A nanobody against a Chryseobacterium plasmid stabilization protein

Let's begin with a tryptophan, the only one in our target, a plasmid stabilization protein from the Chryseobacterium group. It sits in a loop near the end of the chain, at a site that also takes in a pair of neighboring phenylalanines, some largely hydrophobic strands and a positively charged stretch of helix.

Here is the target: MKIEVTERFRDKVKRQMQYIALDKPLAAKKLNQLIFRKIKNISNYPKINRKSIFFEDENIRDLIVKGYLIVYEILSDEDKIVVFGFYKWEEKL

And here is the nanobody we start from: QVQLQESGGGLVQAGGSLRLSCAASRSLSSLNVMNWYRQPPGMQRELVATITTSGSTKYADSVKGRFTISRDRARNTVYLQMNSLKPEDTGVYYCNALTADREEYDSYDYWGQGTQVTVSS

Folding the sequences together gives this model.
């Protein structure tokens, strides 16, 4: 299943990594690599992550990585996944 | 562009109640998640309550049983009913909306300016 990452998603991640890199450039690089490695792995088990809190649709999932929430849609008819939402996310209450 | 406006804050004695409102300047889609955060004096902002698109709610342990988040979809307004208030509940309360758009494949994060809640002992 093909992973498509939207331009706006990439821009949001880039801006956040640039912000972190002002003080911690190595941490920003490692976090960027982790985020995109986790995204790549979605294709192995598209429904392993929780249903999205944004939609009443089991084909939209939330991936949580190190205090960030990443929203993606599974488009089975097109054999692809679109990664589009990026938020700083509060860890467990 | 969406603007969030909190209201209903003020000074109240311990044991009292307040109801906060958060009005959105235009309709947020049915895909929005609404949050209340608070920032106690000299402390970090913390999540207090969440209401998801489906209407599911979640609360910080410190407010469970005392606070209730609810939403009026017709008015695009979210409420926080705060009962049995304690001095520890003092802080600036912020409304936050997280939106996702599956047609445009985008995400948005909106914040209000905050409303002060002061609970005197």
């Amino acid at each position: 299943m093909k992973i498509e990452v939207t331009e706006r998603f990439r821009d949001k991640v880039k801006r956040q990594m640039q912000y972190i890199a002002l003080d911690k450039p190595l941490a920003a690089k490692k976090l960027n690599q982790l985020i995109f490695r986790k995204i790549k792995n979605i294709s192995n088990y598209p429904k392993i992550n929780r249903k999205s809190i944004f939609f009443e649709d089991e084909n939209i999932r939330d991936l949580i990585v190190k205090g960030y929430l990443i929203v993606y849609e599974i488009l089975s008819d097109e054999d692809k996944i679109v990664v589009f939402g990026f938020y700083k996310w509060e860890e467990k209450l | 562009q969406v603007q969030l406006q909190e209201s209903g804050g003020g000074l109240v004695q311990a044991g009292g109640s307040l109801r906060l409102s958060c009005a959105a300047s235009r309709s947020l889609s049915s895909l929005n998640v609404m949050n209340w955060y608070r920032q106690p004096p000299g402390m970090q902002r913390e999540l207090v309550a969440t209401i998801t698109t489906s209407g599911s709610t979640k609360y910080a342990d410190s407010v469970k049983g005392r606070f209730t988040i609810s939403r009026d979809r017709a008015r695009n307004t979210v409420y926080l009913q705060m009962n049995s208030l304690k001095p520890e509940d003092t802080g600036v309360y912020y409304c936050n909306a997280l939106t996702a758009d599956r047609e445009e494949y985008d995400s948005y994060d909106y914040w209000g300016q905050g409303t002060q809640v002061t609970v005197s002992s």

Residues are numbered sequentially along each chain, with no antibody numbering scheme. All the structures and effects on binding come from computation, so take them as plausible guesses rather than measurements.

At the outset, the binder's CDR1 and CDR2 meet the target loop carrying I53, F54 and F55. CDR3 runs from the target's W89 and Y87 across the strands to R8 and K12 on the helix, while the framework touches E90 and L93. Each variant is made from the current lead, the best design so far, and compared with it.

We start with A100M, in CDR3. Following this mutation, the binder is predicted to bind the target much more weakly. The alanine rests against the target's F54 and F55. Methionine keeps those contacts and reaches on to V71, F84, G85 and Y87, which sounds attractive. But the rest of CDR3 adjusts: Y105 picks up the target's T6, Y108 gains a backbone hydrogen bond to Y87, and S107 loses its hydrogen bond to the backbone of F86. My reading is that the longer side chain fits only by displacing the loop. We keep alanine.

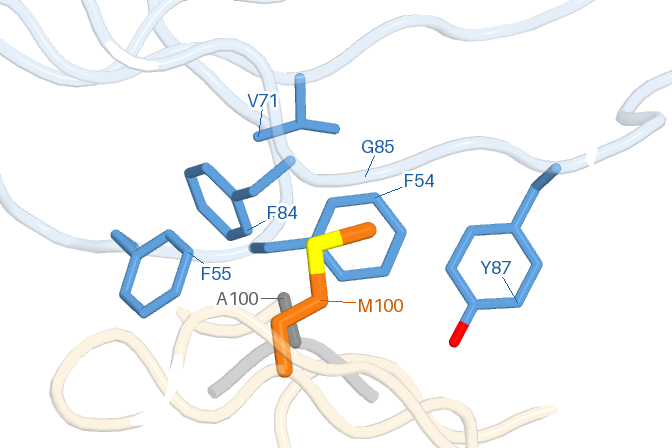
A100M beside the target's F54, F55, V71, F84, G85 and Y87, with the old side chain in gray, the new one in orange and target residues in blue. The close-ups each come from a single predicted structure, whose polar contacts are dashed; a bond that most other predictions lack is treated as absent in the text.

Now L31G, in CDR1. In this variant, predicted recognition of the target is improved over the starting design. The leucine lies against the target's F55, whereas glycine, with no side chain, only grazes F54 and F55. Lost contact doesn't explain a gain, though glycine's backbone freedom may let CDR1 settle more comfortably. This becomes the current lead, and G31 goes forward.

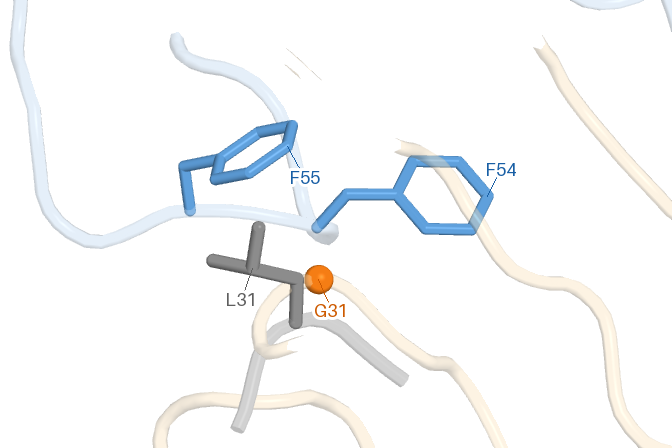
L31G with the target's F54 and F55.

The thing to know about T53A, in CDR2, is that it leaves the modelled interaction with the target about where it was. Threonine sits against the target's F54 and hydrogen-bonds to its backbone. Alanine gives up that bond, but still touches F54 and makes a backbone-to-backbone bond with the target's I53. Elsewhere, the binder's N35 and T50 come into contact with W89. So the hydroxyl seems dispensable, or its loss is offset. With nothing gained, threonine stays.

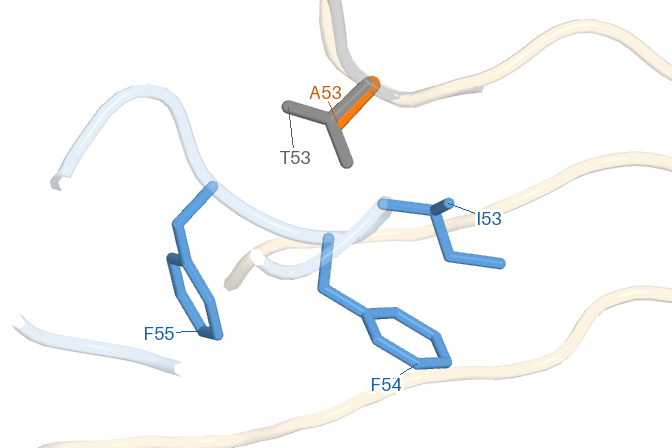
T53A with the target's I53, F54 and F55.

Here's what Y105L does to this binder: it lowers the predicted affinity. This CDR3 tyrosine lies on the target's strands, against E73, V82 and F84, and hydrogen-bonds to E73. Leucine keeps V82 and F84 and adds T6, but loses E73 altogether. It is still hydrophobic, yet a branched side chain may cover this surface less well than a flat ring. We have removed both ring and hydroxyl, so this variant alone can't separate them. Tyrosine stays.

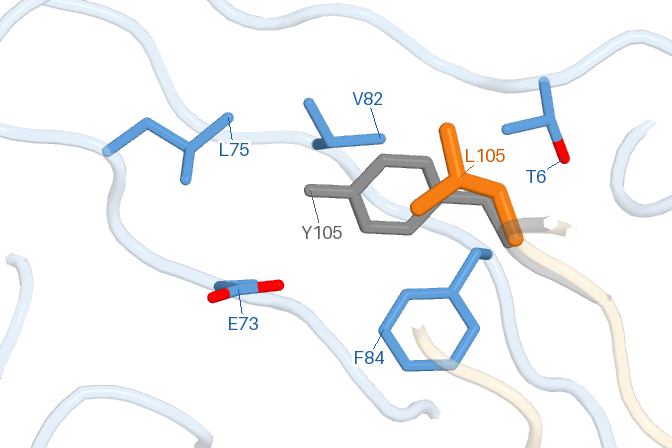
Y105L with the target's T6, E73, L75, V82 and F84.

Next we take G31T in CDR1 together with L98F in CDR3. This pair is classed as strongly affinity-reducing in the prediction. Threonine restores a real contact with the target's F55, and phenylalanine meets the same F54, Y87 and W89 that leucine does. The contacts offer no clear explanation. A ring could crowd that aromatic cluster, or threonine could restrict CDR1, and we can't assign the loss to either. Neither mutation is kept.

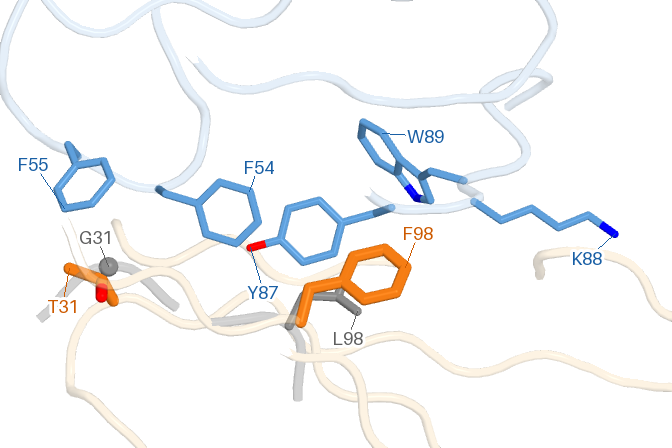
G31T and L98F with the target's F54, F55, Y87, K88 and W89.

Following A100R, the binder is expected to bind far more weakly. Alanine nestles against the target's F54 and F55, but with arginine the complex has no reliable predicted arrangement, so I have no new contacts to describe. Arginine is long and charged, and this neighborhood is largely hydrophobic. Taken with methionine, it suggests there is room only for something small. The current lead stands.

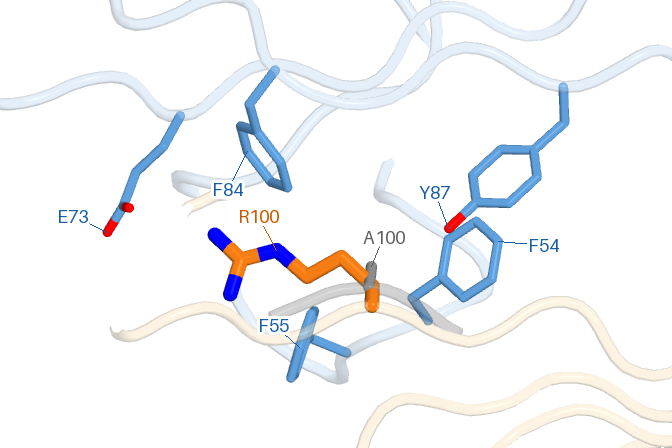
A100R with the target's F54, F55, E73, F84 and Y87.

In the Y105N variant, computed recognition of the target is much poorer than in the current lead. Asparagine loses tyrosine's hydrogen bond to the target's E73 and merely brushes T6, V82 and F84. It is short and polar, and presumably leaves uncovered a hydrophobic patch that leucine at least reaches. Again we keep tyrosine.

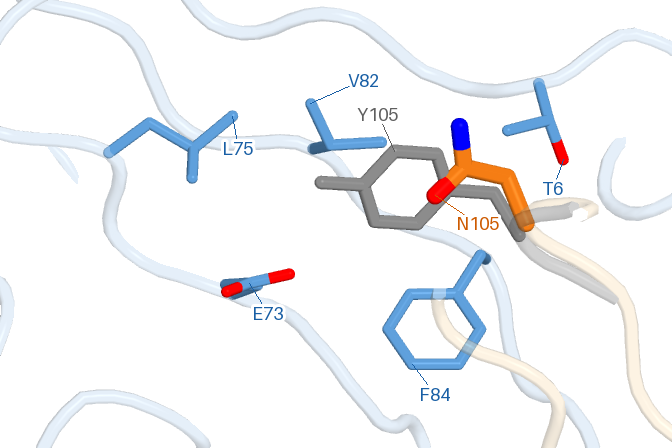
Y105N with the target's T6, E73, L75, V82 and F84.

The thing to know about D101P, in CDR3, is that it greatly weakens the predicted interaction. The aspartate hardly contacts the target, just skimming F55 and F84, yet with proline the binder can't be placed with confidence. Proline restricts the backbone and removes an amide hydrogen, so it may disturb the shape of CDR3. A residue can matter while touching very little, and aspartate stays.

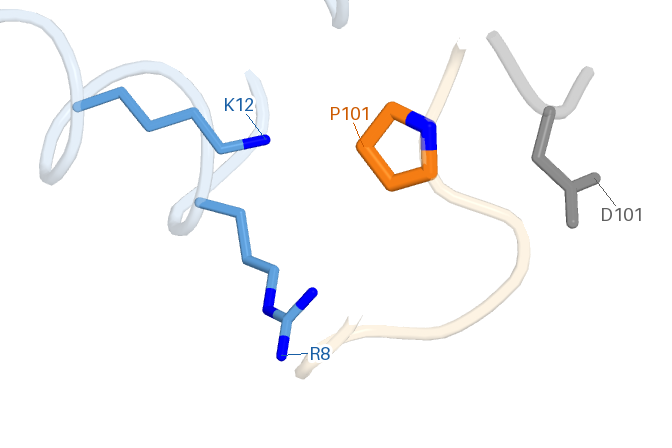
D101P, laid onto the earlier design's pose, with the target's R8 and K12.

Here's what T53Y does: it lowers the expected affinity sharply. Threonine's contact with the target's F54 and its bond to that backbone give way to a complex too uncertain to interpret. Since alanine is tolerated here, losing threonine's hydroxyl is unlikely to be the cause. More probably, a bulky ring doesn't fit where the two chains run so close. We leave it behind.

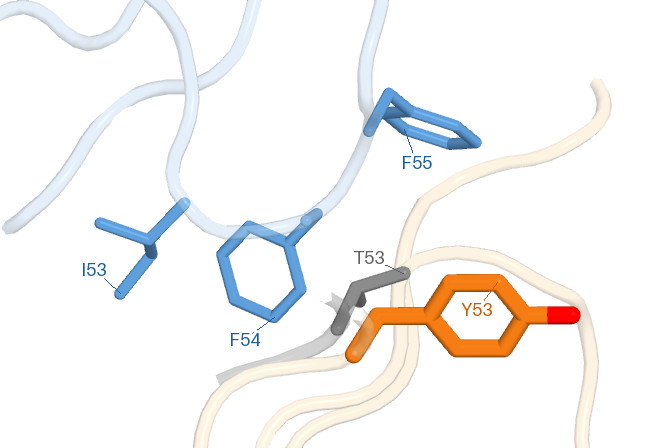
T53Y, laid onto the earlier design's pose, with the target's I53, F54 and F55.

We turn to S107R, in CDR3, which the prediction classes as strongly affinity-reducing. Serine is busy here. It hydrogen-bonds to the target's K12 through both backbone and side chain, bonds to the backbone of F86, and sits against G85 and Y87. With arginine, no dependable binding arrangement emerges. I would infer a problem of size and perhaps of charge, with the target's K12 and R8 close by. Serine stays.

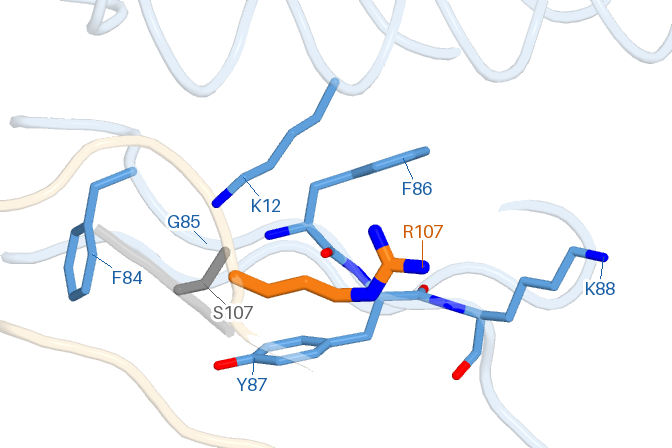
S107R, laid onto the earlier design's pose, with the target's K12, F84, G85, F86, Y87 and K88.

Following S54D, in CDR2, the binder is predicted to bind more strongly. Serine scarcely reaches the target's E56, while aspartate makes fuller contact with it. That puts two acids together, which would ordinarily be unfavorable, so the contacts don't really account for the gain. Still, this is now the current lead, carrying G31 and D54.

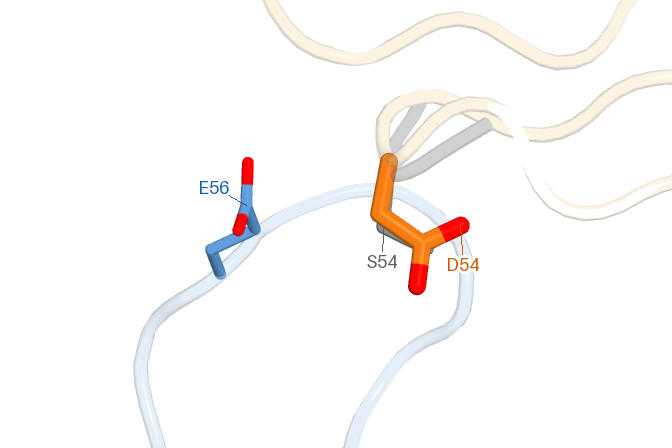
S54D with the target's E56.

In the S107K variant, modelled recognition is far poorer than in the current lead. As with arginine, the binder finds no convincing placement, so we can't see what becomes of serine's bonds to the target's K12 and F86. Both substitutes are long and positive, which supports the idea of a tight spot beside a positive patch. The lead is unchanged.

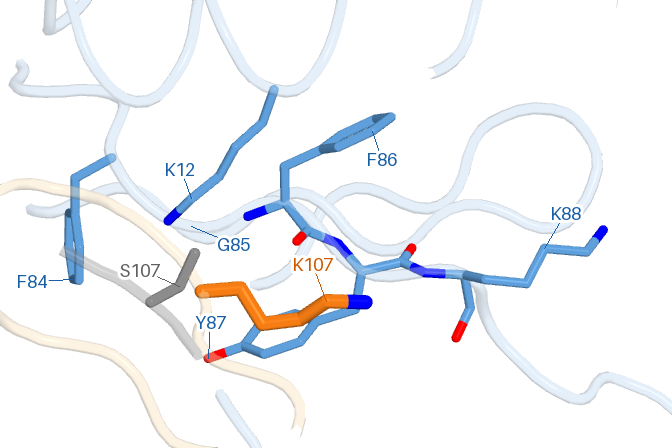
S107K, laid onto the earlier design's pose, with the target's K12, F84, G85, F86, Y87 and K88.

The thing to know about D106W, next door in CDR3, is that it leaves the predicted interaction roughly alone. Aspartate lies against the target's R8 and forms salt bridges with R8 and K12. Tryptophan loses the bridges and keeps contact with R8. Exposed salt bridges often contribute little, and an indole can lie favorably against arginine, so this may be an even trade. We retain aspartate.

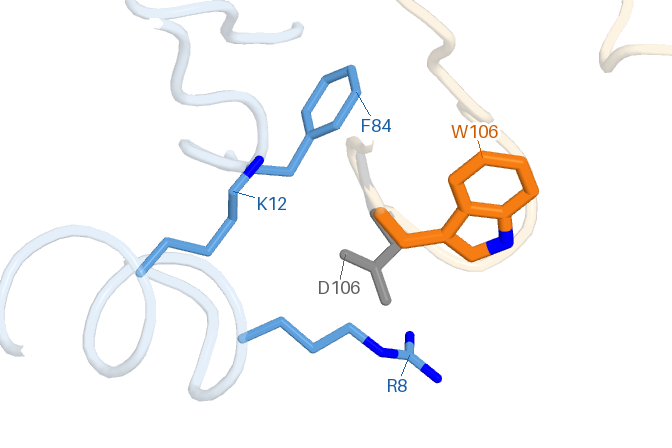
D106W with the target's R8, K12 and F84.

Here's what S107D does to the binder: it lowers the computed affinity. Aspartate keeps serine's contacts with the target's G85 and Y87 and the bond to the F86 backbone. In place of the hydrogen bonds to K12, it forms salt bridges with K12 and R8, plus a backbone bond to R8. Meanwhile the binder's Y108 comes against R8, and D106 loses its hold on both basic residues. So the bridges have really just moved. An acid seems easier to accommodate than a long base, but the small, neutral serine apparently fits best, and it stays.

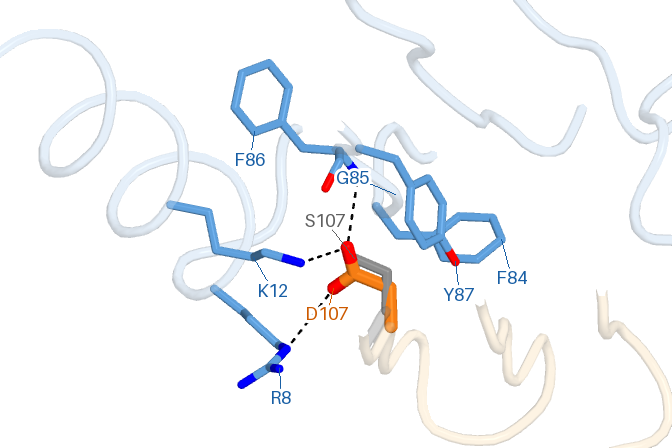
S107D with the target's R8, K12, F84, G85, F86 and Y87.

Now consider T53I in CDR2 with R102N in CDR3. The predicted classification is affinity-reducing. Isoleucine loses threonine's hydrogen bond to the target's F54 backbone, but touches F54 and F55 and pairs backbones with the target's I53. The binder's N32 also gains a backbone bond with F54. Asparagine keeps arginine's contacts with F55 and I60, but trades salt bridges to D57 and E73 for a hydrogen bond to E73. That lost charge pairing is a plausible cause, although neither mutation is tested alone. Both are dropped.

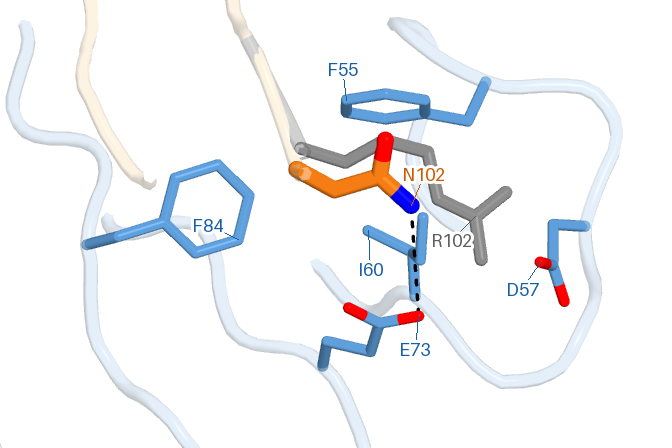
R102N with the target's F55, D57, I60, E73 and F84.

Following V33W, in CDR1, the binder is expected to bind much more weakly. Valine sits against the target's I53 and F54, and tryptophan touches both and extends to W89. At the same time, the binder's D54 ends up close to the like charge of the target's E56. Perhaps the big ring shifts the binder into a poorer fit, despite its longer reach. Valine stays.

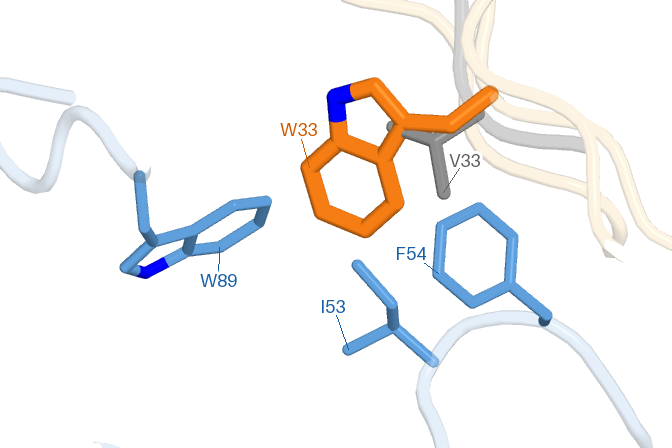
V33W with the target's I53, F54 and W89.

In the variant combining T52I in CDR2 with T99V in CDR3, predicted recognition is improved over the current lead. Threonine at binder position 52 only grazes the target's I53, whereas isoleucine packs against it, a natural hydrophobic pairing. The binder's T53 also gains a hydrogen bond to that residue's backbone. At position 99, valine has much the same shape as threonine and preserves the backbone bond to the target's Y87. The visible changes are in CDR2, but we can't divide the credit. Both mutations join the current lead.

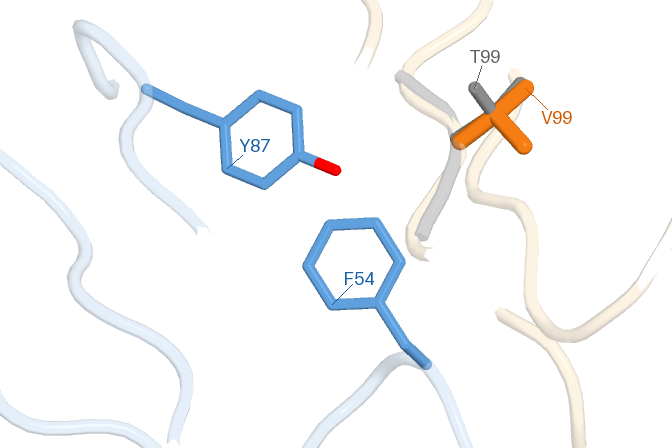
T99V with the target's F54 and Y87.

The thing to know about Y105F is that it leaves the modelled interaction about the same. Phenylalanine loses the hydrogen bond and contact with the target's E73, but still lies on V82 and F84. Set beside leucine and asparagine, this suggests that the aromatic ring is what counts and the hydroxyl adds little. With no gain, tyrosine remains.

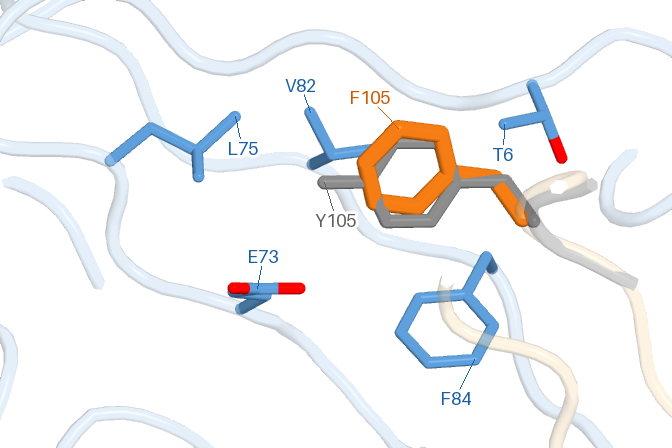
Y105F with the target's T6, E73, L75, V82 and F84.

That brings us to the best design overall, which carries L31G, T52I, S54D and T99V. It is predicted to bind far better than the starting nanobody, and its interface is modelled with confidence.

Its sequence is: QVQLQESGGGLVQAGGSLRLSCAASRSLSSGNVMNWYRQPPGMQRELVATIITDGSTKYADSVKGRFTISRDRARNTVYLQMNSLKPEDTGVYYCNALVADREEYDSYDYWGQGTQVTVSS

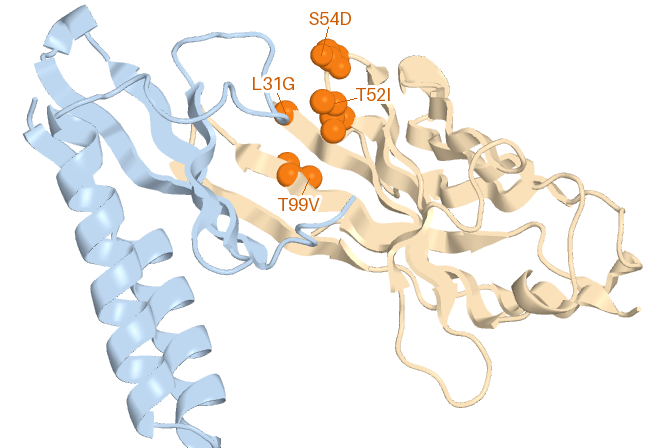
The whole final complex, with the target in pale blue, the binder in pale orange and the side chains that differ from the start as orange spheres.

So what does this target want? The predictions favor a close fit around its I53, F54, F55, Y87 and W89, supplied by modest hydrophobic side chains on the binder: V33, L98 and especially the small A100, along with I52 and V99, which are supported only as a pair. Binder position 53 does well with threonine or alanine, close against the target's backbone. Glycine at 31 and aspartate at 54 are favored too, for reasons the contacts leave unclear.

Across the strands and helix, the predictions favor an aromatic ring at binder position 105, over the target's V82 and F84, and serine at 107, bonding to K12 and the F86 backbone. The binder's R102 is probably worth keeping opposite D57 and E73, though it is never tested alone, while position 106 accepts either aspartate or tryptophan. What they discourage is bulk at 33, 53 or 100, proline at 101, leucine or asparagine at 105, and charge at 107, above all a long positive side chain. At this site, touching more of the target is no guarantee of better predicted binding.